# Tuning an antibody against an archaeal HEPN domain protein

Our target is a HEPN domain-containing protein from Euryarchaeota: MGRSFESVRMGVRDLAVRWERAARRLPEPDRIYAARLVEMAKRHSSEAFYAFDDPLEAAFFSIAIELLKEEERAGVDH

Our starting binder is an antibody Fv: VH: EVQLVQSGAEVKKPGASVKVSCKASGYTFDDAYMHWVRQAPGQGLEWIGYILDTYGIITYARKFQGRVTMTADTSTSTVYMELSSLRSEDTAVYYCARGPNLLRLGFAYWGQGTLVTVSS VL: DVQVTQSPSSLSASVGDRVTITCRSSQSVDIRYGLSSLSWYLHKPGKAPQLLIYEISRRASGVPDRFSGSGSGTDFTLTISSLQPEDFATYYCQQSTPHTSTFGQGTKVEIK

Modelled complex:
């Protein structure tokens, strides 16, 4: 059963807080990358909400979009 | 839109410490690294380091390692930079600066600057 | 440690001139995943620096079209296509990585 847009959006925010807490347990050099990942998870919340019931799926779909955008930008010369 | 307001000018003697504050505000306030940059008279811009308190990340430029401490107070959206064992060559305008979010590295927002004068 | 060198250190120009400033870094710039970035700033006495260009070639919000950035690898260029009176300032390039950030020594653009 699908969640409302607001419910999935709040679920992604809650997930981001949990990931933030987990990231603080990583070695300090790795935290920089975890911080970027959390920001990517939040970037496309409305688009991802349209497609998914589960905030975790929404977060990973948003991350996947951002990762592909990063590869395209850096790969302009390929 | 993010605004950064720094504490006022300071005059210090050699060997002392200075603590400069930078308060951030704005309607939508995405998290970002808070950087510190200085410019001594007649010199260029010099990066000091950054803090991202949300993740417990703090990085100092090698030149300042051991003399600089950065802290944050999230309840007031304020970041502090403390520089110890001051010398005359630490006389400079000190700026805080940040990007719009954690994904964009350019320093789009700057504080007004804080003049620190170290004189014997 | 990353070293960043600008050229020239200063130049004189007239309103309407095309101005080119170069920046060379000791490390290659790769903008993927925050591995590094190359930015350009304008700085006038008594004011905070202003971001002009980020990620090599992207103009910051509100920056006029006459400013453009280009380059790859270790060599980068800021171009002002037609210099305006408000453009007389000192310009800095900056390379950032996750662990450090380095400004070039600056290029002062003066009125001829």
């Amino acid at each position: 059963m699908g969640r409302s847009f607001e419910s999935v959006r709040m679920g992604v925010r809650d997930l981001a807080v949990r990931w933030e807490r987990a990231a603080r347990r990583l070695p300090e050099p790795d935290r920089i990358y975890a911080a970027r990942l959390v920001e990517m998870a939040k970037r496309h919340s409305s688009e991802a909400f349209y497609a998914f019931d589960d905030p975790l799926e929404a977060a990973f779909f948003s991350i996947a979009i951002e990762l592909l955008k990063e590869e395209e930008r850096a790969g302009v010369d390929h | 839109e993010v605004q950064l307001v720094q504490s006022g000018a300071e005059v210090k003697k050699p060997g002392a410490s200075v603590k400069v504050s930078c308060k951030a505000s704005g309607y939508t306030f995405d998290d970002a690294y808070m950087h510190w940059v200085r410019q001594a008279p007649g010199q260029g811009l010099e990066w000091i380091g950054y803090i991202l308190d949300t993740y417990g990340i703090i990085t100092y430029a090698r030149k300042f390692q051991g003399r600089v401490t950065m802290t944050a107070d999230t309840s007031t959206s304020t970041v502090y930079m403390e520089l110890s064992s001051l010398r005359s060559e630490d006389t400079a305008v000190y700026y805080c600066a940040r990007g719009p979010n954690l994904l964009r590295l350019g320093f789009a927002y700057w504080g007004q600057g804080t003049l620190v004068t170290v004189s014997s | 440690d990353v070293q960043v060198t600008q050229s020239p250190s200063s130049l004189s120009a007239s309103v309407g001139d095309r101005v080119t400033i170069t920046c060379r870094s000791s490390q290659s710039v790769d903008i993927r995943y925050g591995l590094s970035s190359l930015s350009w700033y304008l700085h006038k006495p008594g004011k905070a620096p202003q971001l002009l260009i980020y990620e090599i070639s992207r103009r910051a919000s509100g920056v006029p079209d006459r400013f453009s950035g280009s380059g790859s690898g270790t060599d980068f260029t800021l171009t002002i296509s037609s210099l305006q009176p408000e453009d007389f300032a000192t310009y800095y390039c900056q390379q950032s990585t996750p662990h450090t950030s380095t400004f070039g020594q600056g290029t002062k653009v003066e009125i001829k």

The site is mostly helical, with hydrophobic residues such as I32, A35, M40 and L67 lying among glutamates and arginines. Target residues carry no prefix, while H: and L: mark the antibody's heavy and light chains, each numbered sequentially. Every structure and outcome you will meet is computed, not measured.

## H:L52Y/H:L102E/L:Y33F

We begin in three loops. H:L52 in CDR-H2 grazes A35, H:L102 in CDR-H3 rests against A35 and E39, and L:Y33 in CDR-L1 lies along L67, E70 and E71, hydrogen-bonding to E71.

The calculation sees little difference, so we keep the starting design. H:Y52 meets I32 and A35, and H:E102 pairs with R43, but L:F33 loses the E71 bond. Gains and losses may cancel.

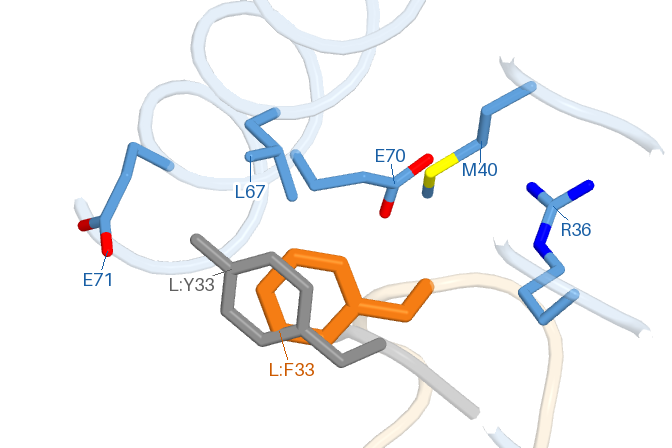
L:Y33F near L67, E70 and E71, with the old side chain gray, the new one orange and target residues blue. Only one of the repeated predictions is pictured each time, with dashes for its possible hydrogen bonds; the discussion ignores those that don't recur across predictions.

## H:Y55F/H:G56D/L:D30N

In CDR-H2, H:Y55 covers E20, A23 and A35, and both it and H:G56 make backbone hydrogen bonds with R31. L:D30 just reaches A74.

Predicted binding is essentially unchanged, and nothing is carried forward. H:F55 adds V38 but gives up its R31 bond, H:D56 forms a salt bridge with R31, and L:N30 has no lasting contact. New contacts need not add up to a gain.

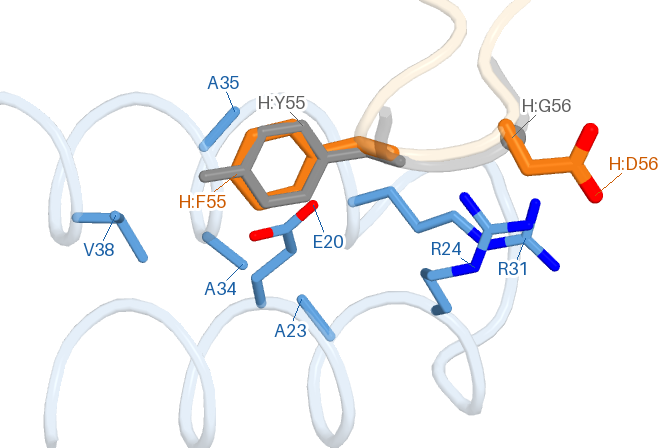
H:Y55F/H:G56D beside A23, R31, A35 and V38.

## H:L52V/H:T54D

This candidate shortens H:L52, at the edge of A35, and puts a charge on H:T54, which touches E20 and has a backbone bond with R24.

It is strongly disfavored by the calculation. No reliable pose emerges, so we can only suspect that the aspartate repels E20.

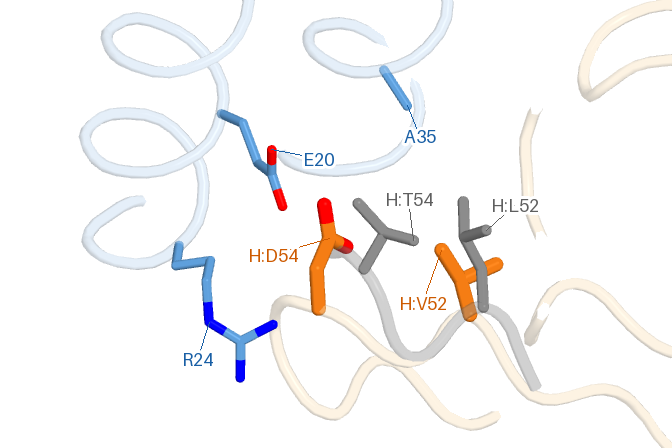
H:L52V/H:T54D laid onto the earlier pose, near E20, R24 and A35.

## H:Y55F/H:N101D

Again H:Y55, over E20, A23 and A35, loses its hydroxyl. The other substitution is at H:N101 in CDR-H3, which brushes E39 and R43.

The modelled interface improves, making this the current lead. H:F55 extends to V38, and H:D101 forms a salt bridge with R43 despite lying near the acidic E39. The phenylalanine appeared earlier without a net gain, which suggests a role for the aspartate without isolating it.

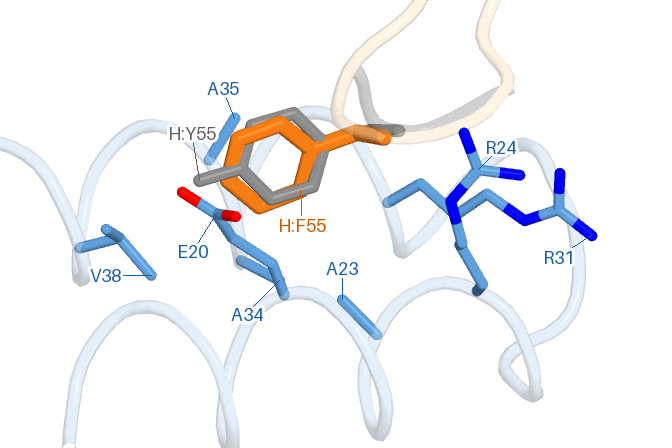
H:Y55F among E20, A23, A35 and V38.

## H:Y33L/H:G56E/H:I58H

In the current lead, H:Y33 in CDR-H1 skims I32 and A35, H:G56 bonds through the backbone with R31, and H:I58 hardly reaches E28.

By the model, this candidate is more likely to bind, and we keep all three substitutions. H:L33 settles against I32, H:E56 lies along R24 while retaining the R31 bond, and H:H58 makes a backbone bond with E28. An acid plausibly suits this arginine-rich corner, though we cannot divide the credit.

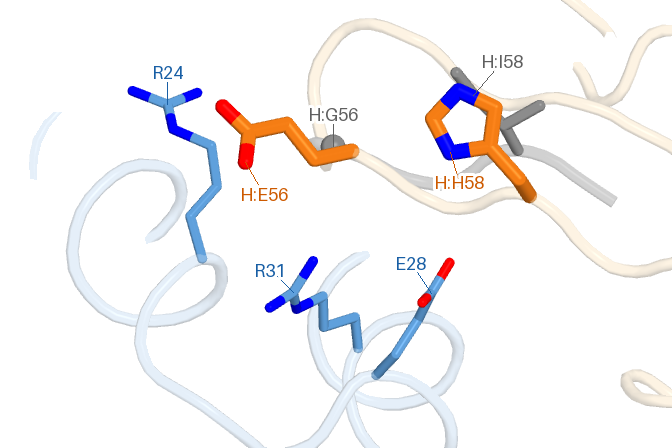
H:G56E/H:I58H with R24, E28 and R31.

## H:H58T/L:Y33F

Now we alter two hydrogen-bonding residues: H:H58, with its backbone link to E28, and L:Y33, bonded to E71.

The pair is predicted to diminish binding. H:T58 keeps its link, whereas L:F33 loses the E71 bond and its hold on E70. The missing hydroxyl is the likelier cause.

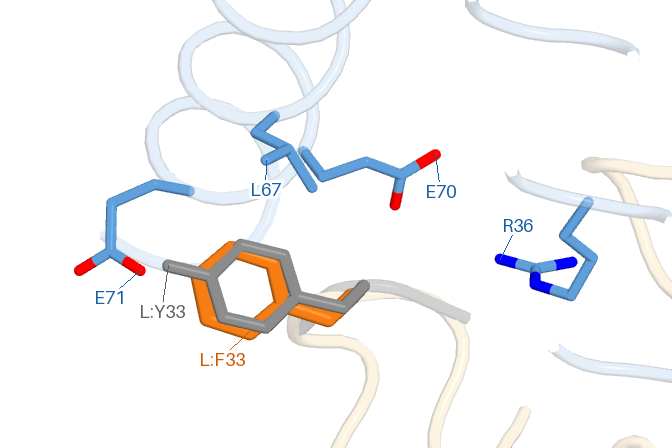
L:Y33F beside R36, L67, E70 and E71.

## L:I31A/L:G34Y

Both CDR-L1 residues make only light contact, L:I31 with E70, R73 and A74, and L:G34 with R36 and E70.

Here the modelled interface deteriorates. L:Y34 reaches M40 and E70 and bonds with E66 and R36, but its neighbour L:Y33 loses its backbone bond with R36. Replacing a flexible glycine may strain the loop, and trimming L:I31 could also matter.

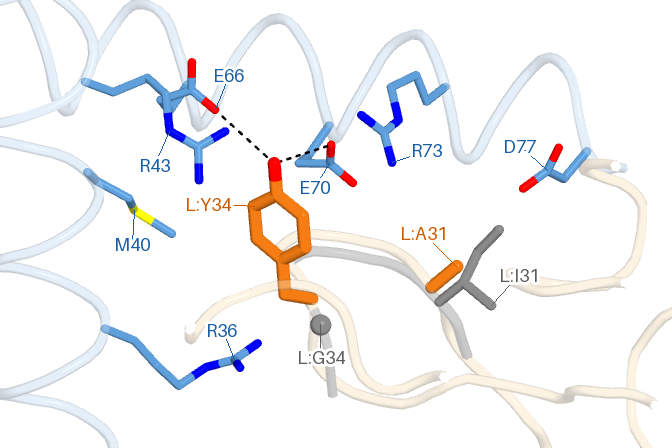
L:I31A/L:G34Y near R36, M40, E66, E70 and R73.

## H:F55K/H:I57L

Back in CDR-H2, H:F55 covers E20, A23, A35 and V38, while H:I57 leans on R31 and I32.

The model finds this candidate far less likely to bind and cannot place it with confidence. Lysine might seem a partner for E20, but its charge probably fits poorly against alanines and valine. The leucine's effect remains unknown.

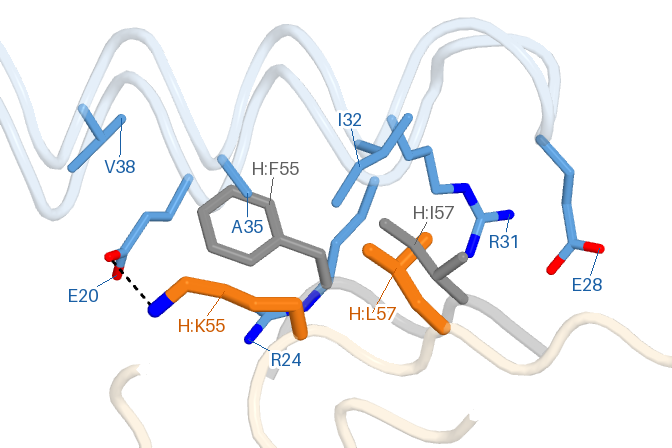
H:F55K/H:I57L with E20, R31, I32, A35 and V38.

## H:G99Q/L:T100S

What about residues with no steady hold on the target? H:G99 sits in CDR-H3 and L:T100 in CDR-L3.

This pair is favored by the calculation and joins the current lead. Neither new residue engages the target. Elsewhere, H:R104 gains a salt bridge with E70 and H:L102 adds contacts with R36 and E39, while H:L33 leaves I32 and H:L103 loosens. The benefit is probably indirect, through loop shape.

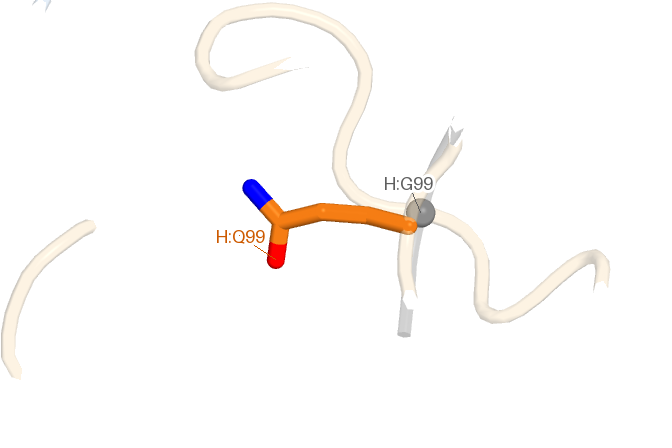
H:G99Q, with no target residue close enough to draw.

## H:L33P/H:D101N

By now H:L33 has no lasting contact, and H:D101 sits near the like-charged E39 without its earlier bridge to R43.

Predicted binding diminishes. H:P33 stays off the target and H:N101 grazes E39, removing an apparent repulsion. The contacts do not explain the loss.

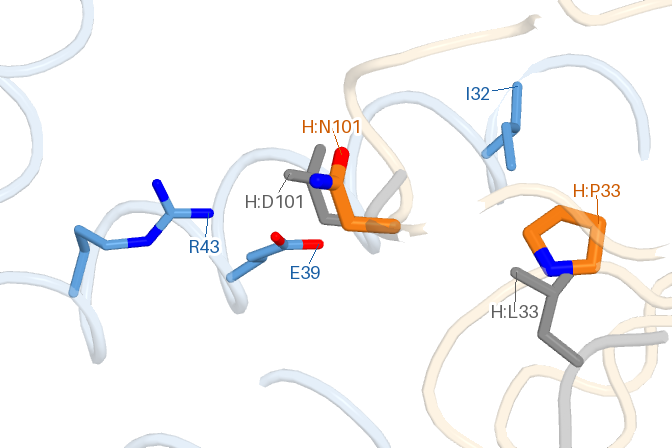
H:L33P/H:D101N near I32, E39 and R43.

## H:L102M/H:L105W

Next come two CDR-H3 leucines. H:L102 nestles against A35, R36 and E39, and H:L105 only brushes R36.

The calculation disfavors the candidate. Both replacements keep the same partners, so the contacts offer no clear reason, although the extra bulk evidently reaches nothing new.

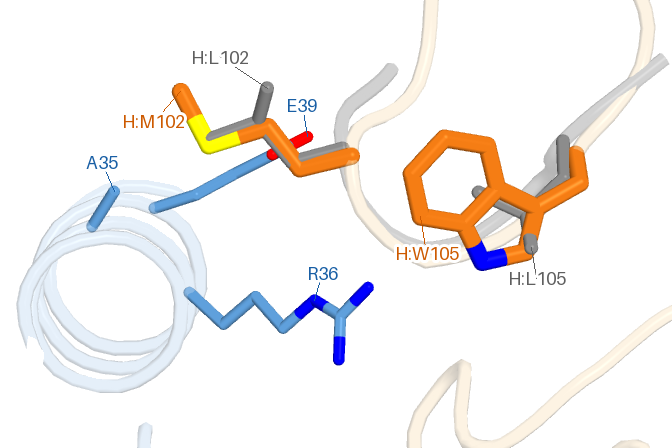
H:L102M/H:L105W beside A35, R36 and E39.

## L:G34Y/L:E55N

L:G34 now has a backbone bond with R36, and L:E55 in CDR-L2 forms a salt bridge with R73.

The modelled interface deteriorates sharply. Although the tyrosine gains contacts with M40, E66 and E70, L:N55 lets go of R73 and H:R104 loses E70. Broken charge pairs may explain why this fares worse than the earlier candidate carrying L:G34Y.

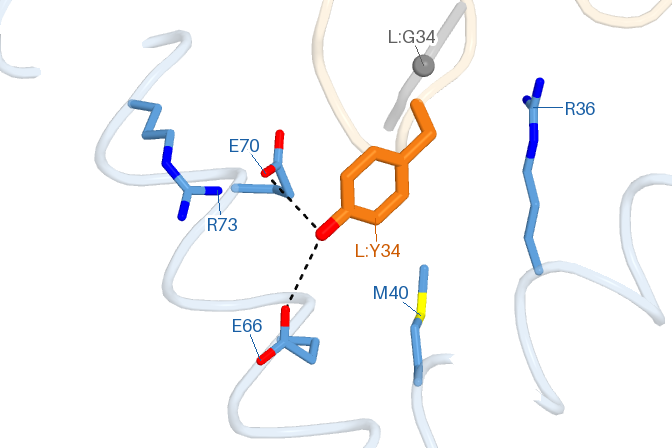
L:G34Y among R36, M40, E66, E70 and R73.

## L:I31F/L:H99Y

Larger aromatics replace L:I31, which rests on R73, and L:H99 in CDR-L3, which touches P29 and hydrogen-bonds to the target's Y33.

Binding becomes less likely, by the model. L:F31 adds A74, and L:Y99 adds I32 and a bond to the P29 backbone, but L:P98 loses the target's Y33. Crowding is one possible explanation.

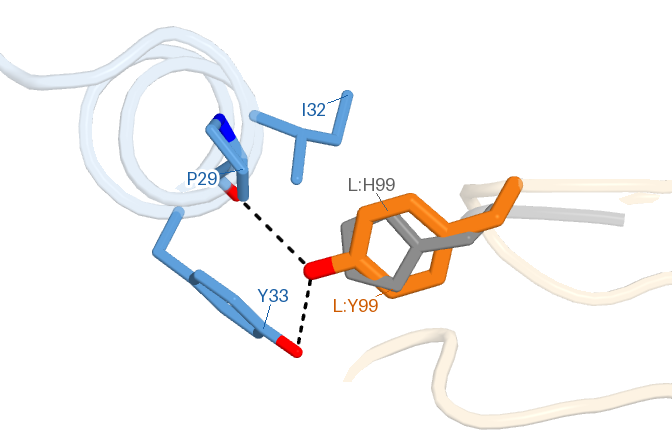
L:H99Y with the target's P29, I32 and Y33.

## H:F55R/H:D101E

Arginine replaces the H:F55 ring over E20, A23, A35 and V38, while H:D101, near E39, grows by one carbon.

Together they are predicted to diminish binding greatly. H:E101 reaches R43, but H:R55 finds no stable partner, and nearby backbone bonds with R24 and E28 disappear. As with lysine, a charge here seems to unseat CDR-H2.

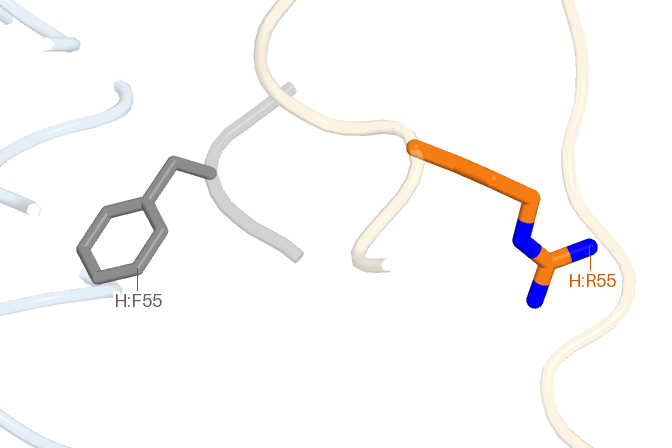
H:F55R, with the old binder laid onto the new pose and no target residue close enough to draw.

## H:H58I/H:D101S

H:H58, backbone-bonded to E28, returns to isoleucine, and H:D101 loses its charge beside E39.

This candidate is disfavored by the calculation. H:S101 hydrogen-bonds to E39, but H:I58 scarcely meets E28 and H:L102 no longer packs against E39. Either substitution could be responsible.

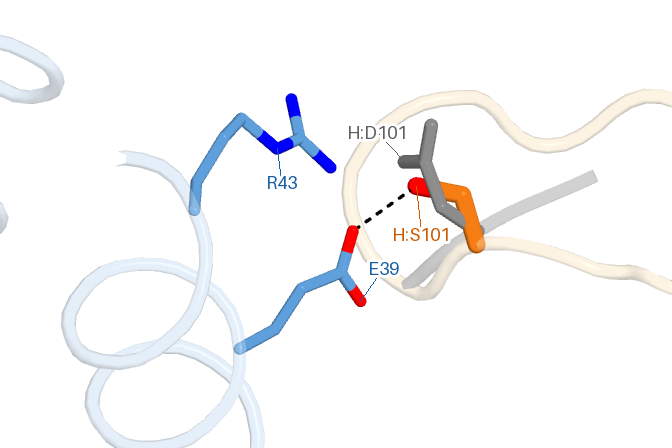
H:D101S beside E39 and R43.

## L:R32K/L:H99M

L:R32 in CDR-L1 stretches along E70, E71 and R73, forming a salt bridge with E71. L:H99 contacts the target's P29 and Y33.

By the model, binding is much less likely. L:K32 touches only A74, and L:M99 meets P29 and I32 but abandons the target's Y33. Keeping the charge does not keep the bridge, perhaps because lysine lacks arginine's reach and broad bonding group.

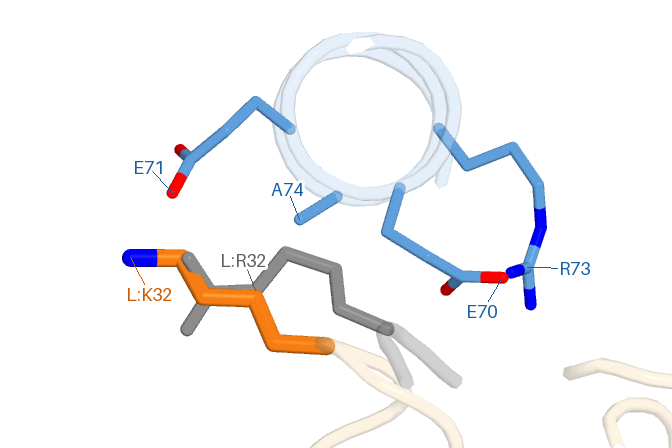
L:R32K near E70, E71, R73 and A74.

## L:Y33F/L:P98Y

We return to L:Y33 and its E71 bond, alongside L:P98 in CDR-L3, which sits against the target's I32, Y33 and R36.

The modelled interface deteriorates, and the current lead stands. L:F33 loses E71, L:Y98 loses the target's Y33, and L:R32 stops packing along E70 and E71. The L:Y33 hydroxyl again looks useful, although other changes may have offset its removal in our first candidate.

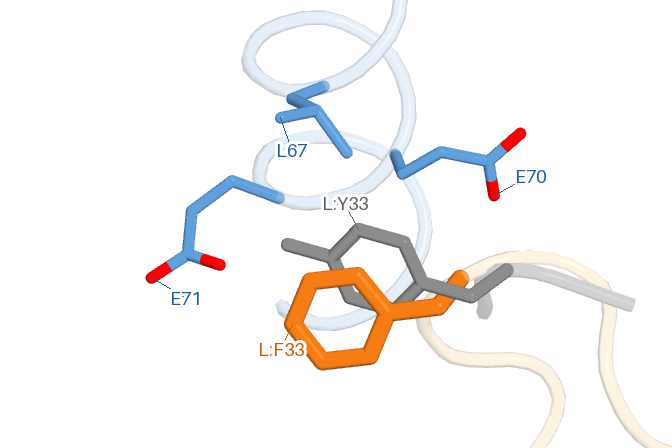
L:Y33F with L67, E70 and E71.

## What this target wants from a binder

The best design carries H:Y33L/H:Y55F/H:G56E/H:I58H/H:G99Q/H:N101D/L:T100S. The calculation strongly favors it over the start, with moderate confidence in the predicted interface.

Here is its sequence: VH: EVQLVQSGAEVKKPGASVKVSCKASGYTFDDALMHWVRQAPGQGLEWIGYILDTFEIHTYARKFQGRVTMTADTSTSTVYMELSSLRSEDTAVYYCARQPDLLRLGFAYWGQGTLVTVSS VL: DVQVTQSPSSLSASVGDRVTITCRSSQSVDIRYGLSSLSWYLHKPGKAPQLLIYEISRRASGVPDRFSGSGSGTDFTLTISSLQPEDFATYYCQQSTPHSSTFGQGTKVEIK

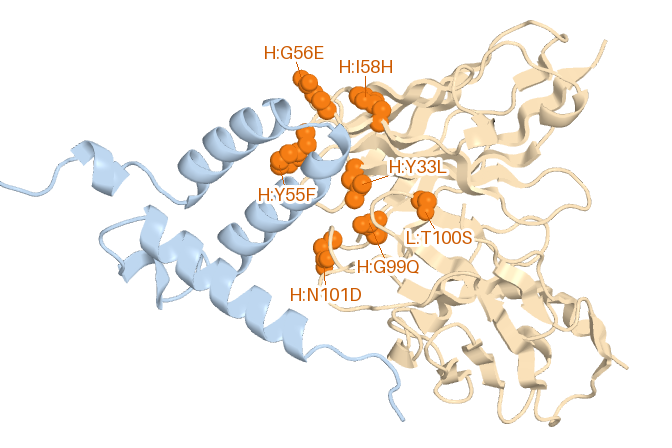
The final complex, with the target pale blue, the binder pale orange and side chains that differ from the start as orange spheres.

Because substitutions always come in groups here, each preference is an inference. On the heavy chain, the predictions favor an uncharged aromatic at H:55 over A23, A35 and V38. Around it, they favor threonine at H:54, glutamate at H:56 pairing with R24, and histidine at H:58 beside E28. Aliphatic side chains at H:57, H:102 and H:103 cover the stretch from R31 to M40, and H:R104 pairs with E70. Aspartate at H:101 and the H:Q99 and L:S100 combination also seem worth keeping, though their own contacts do not show why.

On the light chain, the predictions favor specific polar partners: arginine at L:32 and tyrosine at L:33 for E71, glutamate at L:55 for R73, and histidine at L:99 for the target's Y33.

They argue against a positive charge at H:55, an acid at H:54, and added bulk at L:31, L:34, L:98, L:99 or H:105. On this modelled surface, preserving the hydrophobic fit and the established polar pairs appears to matter more than reaching for extra contacts.